# Side-chain substitutions in a nanobody against pseudouridine synthase B

This site on ribosomal large subunit pseudouridine synthase B poses a mixed chemical problem. A helical surface of aliphatic side chains and exposed glycine backbone lies beside a pair of arginines, so a binder must cover nonpolar groups while accommodating nearby charge. The binder here is a nanobody (VHH). All structures and binding outcomes are predicted rather than measured.

Target sequence: MQALKYTSREVNRNFRIKVSGLGIHELKGFTGFVGLVGSELANNLLDRAFRSRADKVECKLRRGLKITFYYK

Starting nanobody: QVQLQESGGGLVQPGGSLRLSCAASGSTISSYVMGWYRQAPGKQREQVATILMNGDTNYADSVKGRFTISRDNAKNTVYLQMNSLKPEDTAVYYCNAFRYLSDDLAYESWGQGTQVTVSS

Structure prediction before any mutation:
Amino acid sequence: MQALKYTSREVNRNFRIKVSGLGIHELKGFTGFVGLVGSELANNLLDRAFRSRADKVECKLRRGLKITFYYK
Amino acid sequence: QVQLQESGGGLVQPGGSLRLSCAASGSTISSYVMGWYRQAPGKQREQVATILMNGDTNYADSVKGRFTISRDNAKNTVYLQMNSLKPEDTAVYYCNAFRYLSDDLAYESWGQGTQVTVSS
Repeated sequence: MQALKYTSREVNRNFRIKVSGLGIHELKGFTGFVGLVGSELANNLLDRAFRSRADKVECKLRRGLKITFYYK
Repeated sequence: QVQLQESGGGLVQPGGSLRLSCAASGSTISSYVMGWYRQAPGKQREQVATILMNGDTNYADSVKGRFTISRDNAKNTVYLQMNSLKPEDTAVYYCNAFRYLSDDLAYESWGQGTQVTVSS
């Protein structure tokens, strides 16, 4: 399992993360996000969010999930 | 991939308790989101409880306060403690494991199911 490349402080300073989709309950912050997708995919998605410099980055995943990064 | 085998189902009176087990093999469950689902005759399979890789749990409203999902990574096993059982909990209960490999790819595995019957 790949280790996380980012701290929660770095991520929270730069982004608000919203998860939407399938009828399971709300995630509980950054750690919930990593707990859902795993560190490998989390690193990939965060790399894209940081690189994009856009106000919003949307990532659609299998099983009907969508992860949105809102740049602060 | 991970293979899943449920056990612990049976016949129980209303108000009773059961503990379901989901033994995993082929891979460690620490890399998976684990869950319990159920399907009653003539109904669609529904989510019951989920435990994320970081240990966070989620429950369907119909079971909150009565059911508890837990994980023992050393035994490679997931549990569902079911208390205060009601006739509407009658169903086949399935263990599920999934993990994302990428945006477009997820691995998913299901157990064969264990019957829970709640009846007087």

Numbering runs sequentially along each chain, not by an antibody scheme. Each step alters the template, the best nanobody so far.

## Step 1

The starting design receives M53L, N54L and N58S in CDR2 and D104G in CDR3. M53 touches target G35 and G38, N54 target T31 and G35, and N58 target I24 and H25. The D104 backbone hydrogen-bonds to target R62.

The variant ranks better and becomes the template. L53 keeps a backbone hydrogen bond to target G35, and L54 lies against target T31, V34 and G35. Binder K64 and S102 gain polar contacts, while D103 loses its own. Nonpolar coverage of the helix may help, but no substitution is isolated.

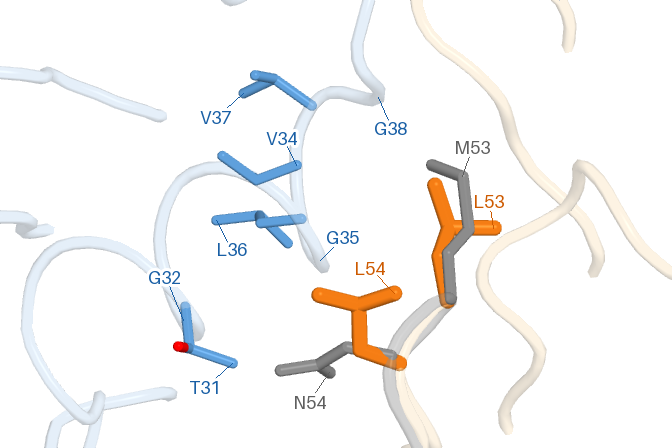
M53L and N54L beside target T31, V34 and G35, with old side chains gray, new ones orange and target residues blue. The close-ups each come from a single predicted structure, whose polar contacts are dashed; the text follows the consensus of the predictions, so the two can differ.

## Step 2

F98Q, L101I and S102Y alter CDR3. F98 rests on target R63, L101 grazes target L41, and S102 contacts target E40 and N44.

Predicted binding is greatly reduced, and the template stands. No reliable complex emerges, so lost aromatic packing at 98 and crowding at 102 remain conjectures.

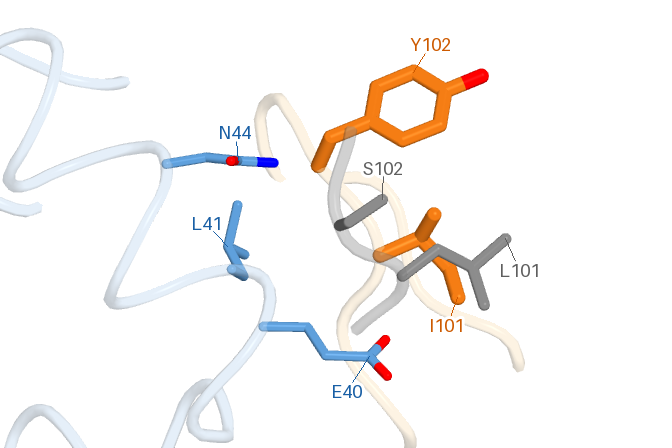
S102Y and L101I, overlaid on the template's pose, near target E40, L41 and N44.

## Step 3

This step combines L52W, Y100M and G104F. L52 touches target G35 and L36, while G104 makes only glancing contact. Y100 sits among target V37, L41, L61, R62 and L65 and hydrogen-bonds to the R62 backbone.

The variant ranks far worse and cannot be placed with confidence. Methionine lacks tyrosine's ring and hydroxyl, and the new aromatics may not fit.

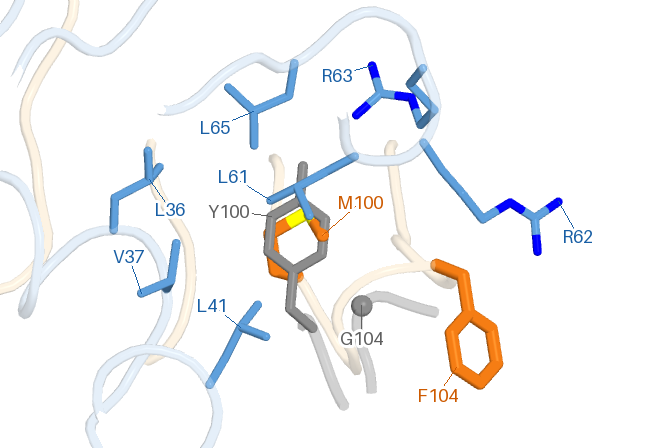
Y100M and G104F with target V37, L41, L61, R62 and L65.

## Step 4

S31Y in CDR1 accompanies L101M and L105F. S31 and L101 only brush target M1 and L41, respectively, while L105 lies against target R62.

These substitutions are expected to enhance affinity and are carried forward. Y31 has no persistent partner, M101 remains peripheral, and binder F98 gains target L22. F105 stays on target R62, where a flat ring may suit the planar guanidinium group.

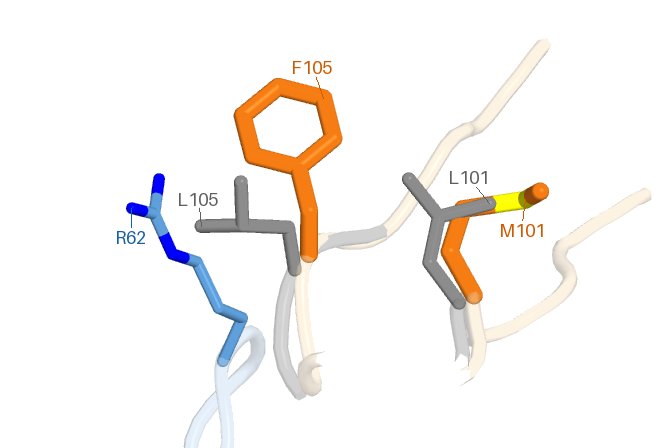
L105F and L101M with target R62.

## Step 5

L53R is paired with the reversions M101L and F105L. L53 hydrogen-bonds to target G35, M101 skims target L41, and F105 covers target R62.

The result is expected to be a much weaker binder and is dropped. R53 still touches target G35 but loses the backbone bond, and binder L52 and L54 also lose helix contacts. A loosened CDR2 is plausible, although the reversions may contribute.

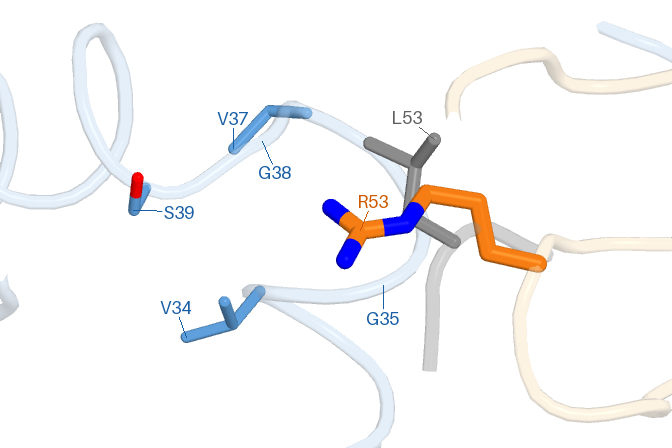
L53R near target V34, G35 and G38.

## Step 6

The substitutions are L53G, L54M, D103N and G104L. The two leucines cover target T31, V34 and G35, whereas D103 and G104 have little contact.

This combination is expected to hurt greatly, and its pose is unreliable. Glycine at 53 may make CDR2 too flexible, or leucine at 104 may strain CDR3.

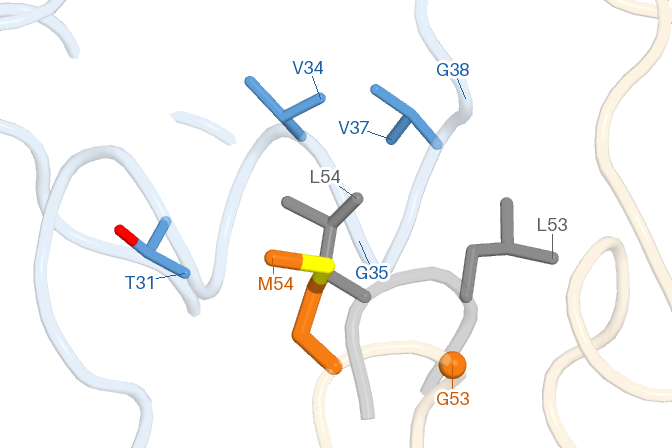
L54M and L53G beside target T31, V34 and G35.

## Step 7

L53R, Y100L and A106E replace residues that contact, respectively, target G35, the nonpolar patch around target L61, and target R63.

The variant ranks far worse, with no dependable pose. Glutamate could in principle pair with arginine, but any such benefit is apparently outweighed, perhaps by the changes at 53 and 100.

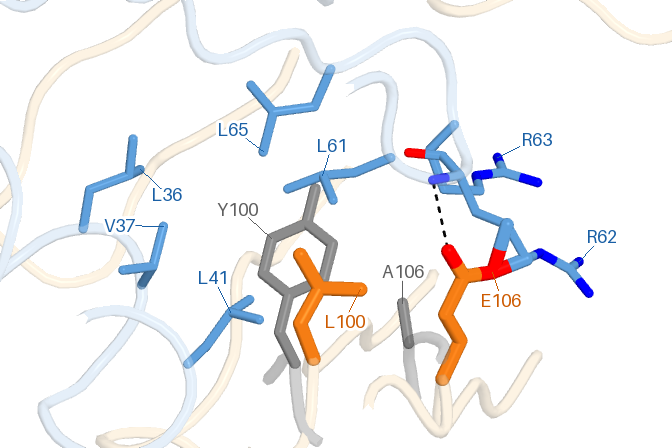
Y100L and A106E with target L41, L61, R62 and R63.

## Step 8

M101L is combined with A106V. M101 lightly touches target L41, and A106 rests on target R63.

Predicted binding is improved, giving a new template. V106 reaches both target R62 and R63, and binder Y37 and N96 gain hydrogen bonds to R63. Since L101 remains marginal, fuller packing by valine is the likelier cause, though it is not tested alone.

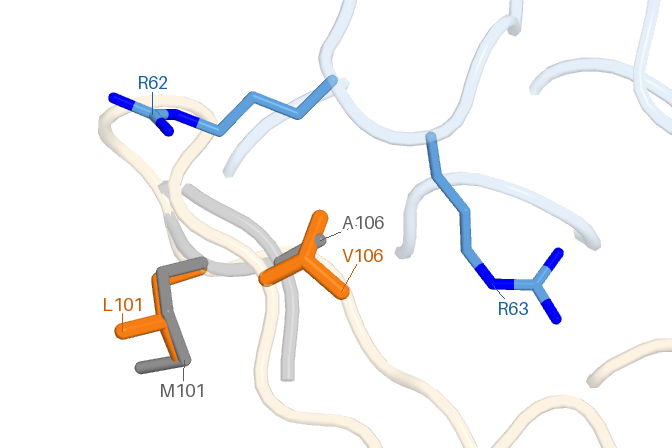
A106V and M101L with target R62 and R63.

## Step 9

This step makes L53Y, S58D, N96D and E108W. L53 and S58 bond to the backbone of target G35 and H25, respectively. N96 hydrogen-bonds to target R63, and E108 forms a salt bridge with it.

The set is expected to reduce affinity sharply and is discarded. D58 gains hydrogen bonds along target H25 to L27, and D96 pairs with target R63. However, the G35 bond and the E108 salt bridge disappear, binder L52 and L54 lose helix contacts, and D58 approaches the like-charged target E26. These costs probably dominate.

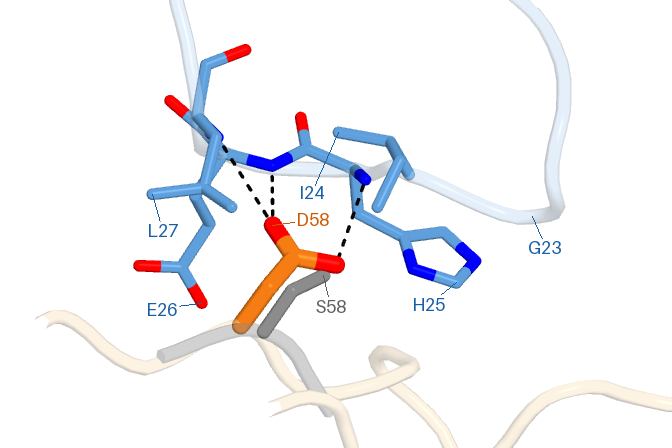
S58D beside target I24, H25, E26 and L27.

## Step 10

D56G, Y100M and F105H come together. D56 hydrogen-bonds to target T31, Y100 occupies the nonpolar patch, and F105 lies on target R62.

Predicted binding is much reduced, and the complex is uncertain. Losing tyrosine is a suspect shared with steps 3 and 7.

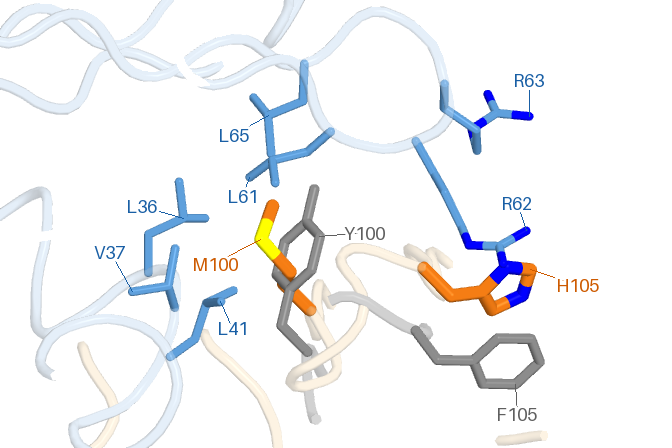
Y100M and F105H with target V37, L41, L61 and R62.

## Step 11

Y59E changes a residue with no steady partner. S102R changes one that touches target E40 and bonds through its backbone to target N44.

Predicted binding is essentially unchanged, so the template stays. E59 grazes target I24, and R102 keeps both of serine's contacts. A backbone bond needs no particular side chain, which may explain the tolerance.

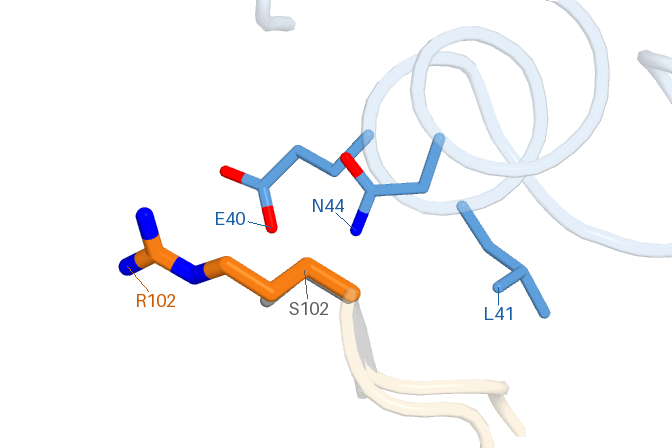
S102R beside target E40, L41 and N44.

## Step 12

L54D, S58N and Y100L alter contacts with the target helix at T31 to G35, the target H25 backbone and the nonpolar patch, respectively.

The variant ranks far worse and lacks a trustworthy pose. Burying aspartate against the helix may be costly, as may removing the tyrosine.

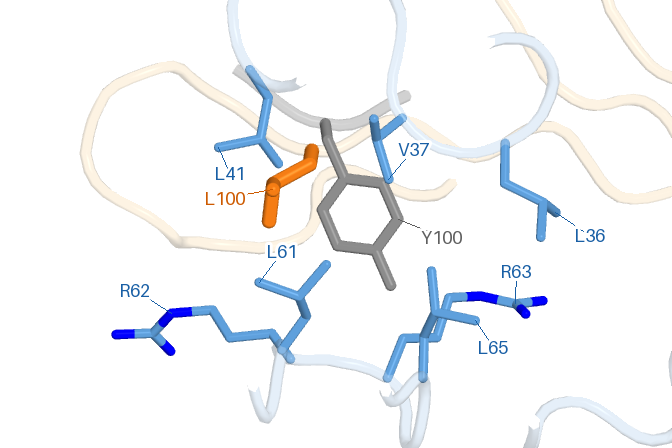
Y100L, overlaid on the template's pose, among target V37, L41, L61 and L65.

## Step 13

N96E and F105M replace a hydrogen-bond partner of target R63 and the ring on target R62.

The variant ranks about the same and is not adopted. E96 forms a salt bridge with target R63, and M105 retains contact with target R62, suggesting that a ring is not essential there. Contacts lost by binder L52, D56 and E108 may offset the new ion pair.

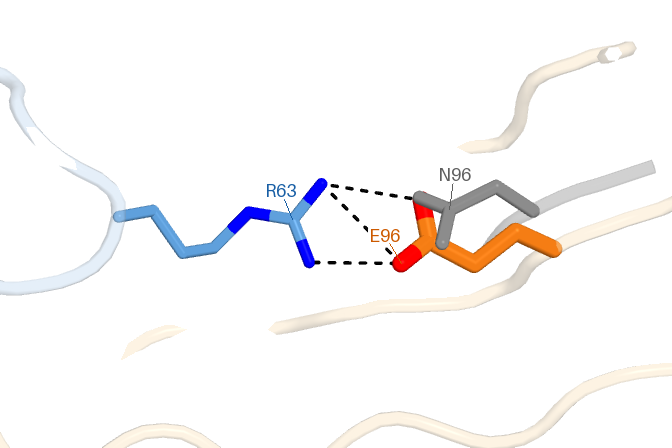
N96E with target R63.

## Step 14

L52K and D56H modify CDR2. L52 nestles among target L27, G32, G35 and L36, and D56 bonds to target T31.

The pair is expected to hurt substantially, and no convincing complex is obtained. Placing lysine's charge on a nonpolar surface is a likely penalty, though histidine may contribute.

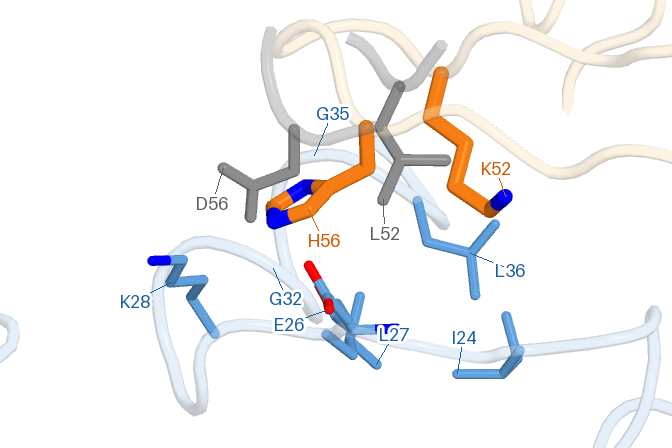
L52K and D56H near target L27, G32, G35 and L36.

## Step 15

F98Y, F105W and E108A surround the arginine pair. F98 and E108 engage target R63, and F105 engages target R62.

The variant is expected to be a far weaker binder, with an unresolved pose. Alanine cannot form the salt bridge, and the larger aromatics may crowd the site.

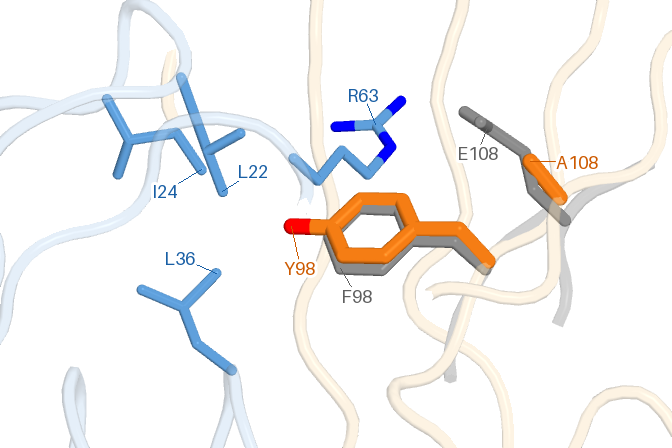
F98Y and E108A, overlaid on the template's pose, near target L22, L36 and R63.

## Step 16

F98G and E108W replace two partners of target R63, while L101V changes a faint contact with target L41.

Predicted binding is greatly reduced. The pose is unreliable, but removing both ring and carboxylate plausibly leaves the arginine poorly supported.

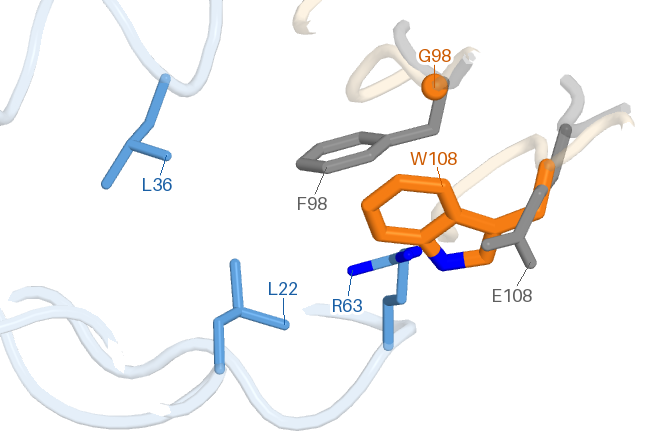
E108W and F98G, overlaid on the template's pose, near target L22, L36 and R63.

## Step 17

S58N and Y100L are applied together. S58 bonds to the target H25 backbone, and Y100 fills the nonpolar patch while bonding to target R62.

The variant ranks far worse. N58 touches target H25 without the hydrogen bond. L100 contacts target L36, V37, L61 and L65 but loses L41 and R62. Since the starting design accommodates N58, tyrosine loss is the likelier cause.

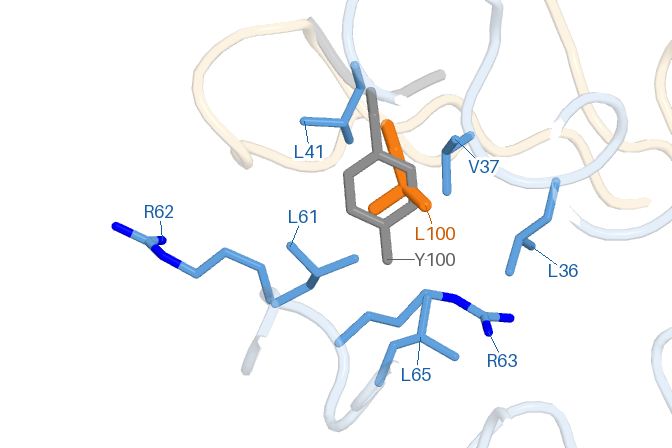
Y100L among target L36, V37, L41, L61, R62 and L65.

## What the predictions favor

The best design comes from step 8 and ranks far better than the start, with a confidently predicted interface. It carries S31Y, M53L, N54L, N58S, D104G, L105F and A106V.

Final nanobody: QVQLQESGGGLVQPGGSLRLSCAASGSTISYYVMGWYRQAPGKQREQVATILLLGDTSYADSVKGRFTISRDNAKNTVYLQMNSLKPEDTAVYYCNAFRYLSDGFVYESWGQGTQVTVSS

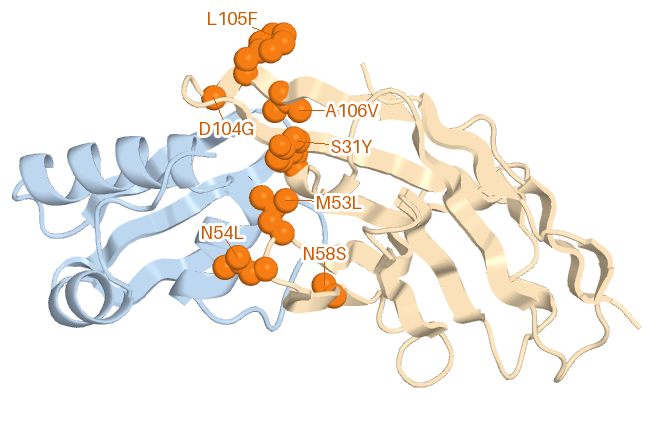
The final complex, with the target pale blue, the binder pale orange and side chains that differ from the start as orange spheres.

Because substitutions come in groups, preferences at single positions are inferences. Against the target helix, the predictions favor leucines at binder positions 52 to 54, with the backbone bond from 53 to target G35 intact. They favor tyrosine at 100, which combines nonpolar packing with a hydrogen bond. Every variant with leucine or methionine there ranks far worse.

Around target R62 and R63, they favor phenylalanine at 98, phenylalanine or methionine at 105, valine at 106 and glutamate at 108, supported by a hydrogen-bond acceptor at 96. Binder positions 59 and 102 appear to tolerate charge. The predictions argue against charge at 52 to 54, against removing F98, Y100 or E108, and against gaining polar contacts at the expense of helix packing.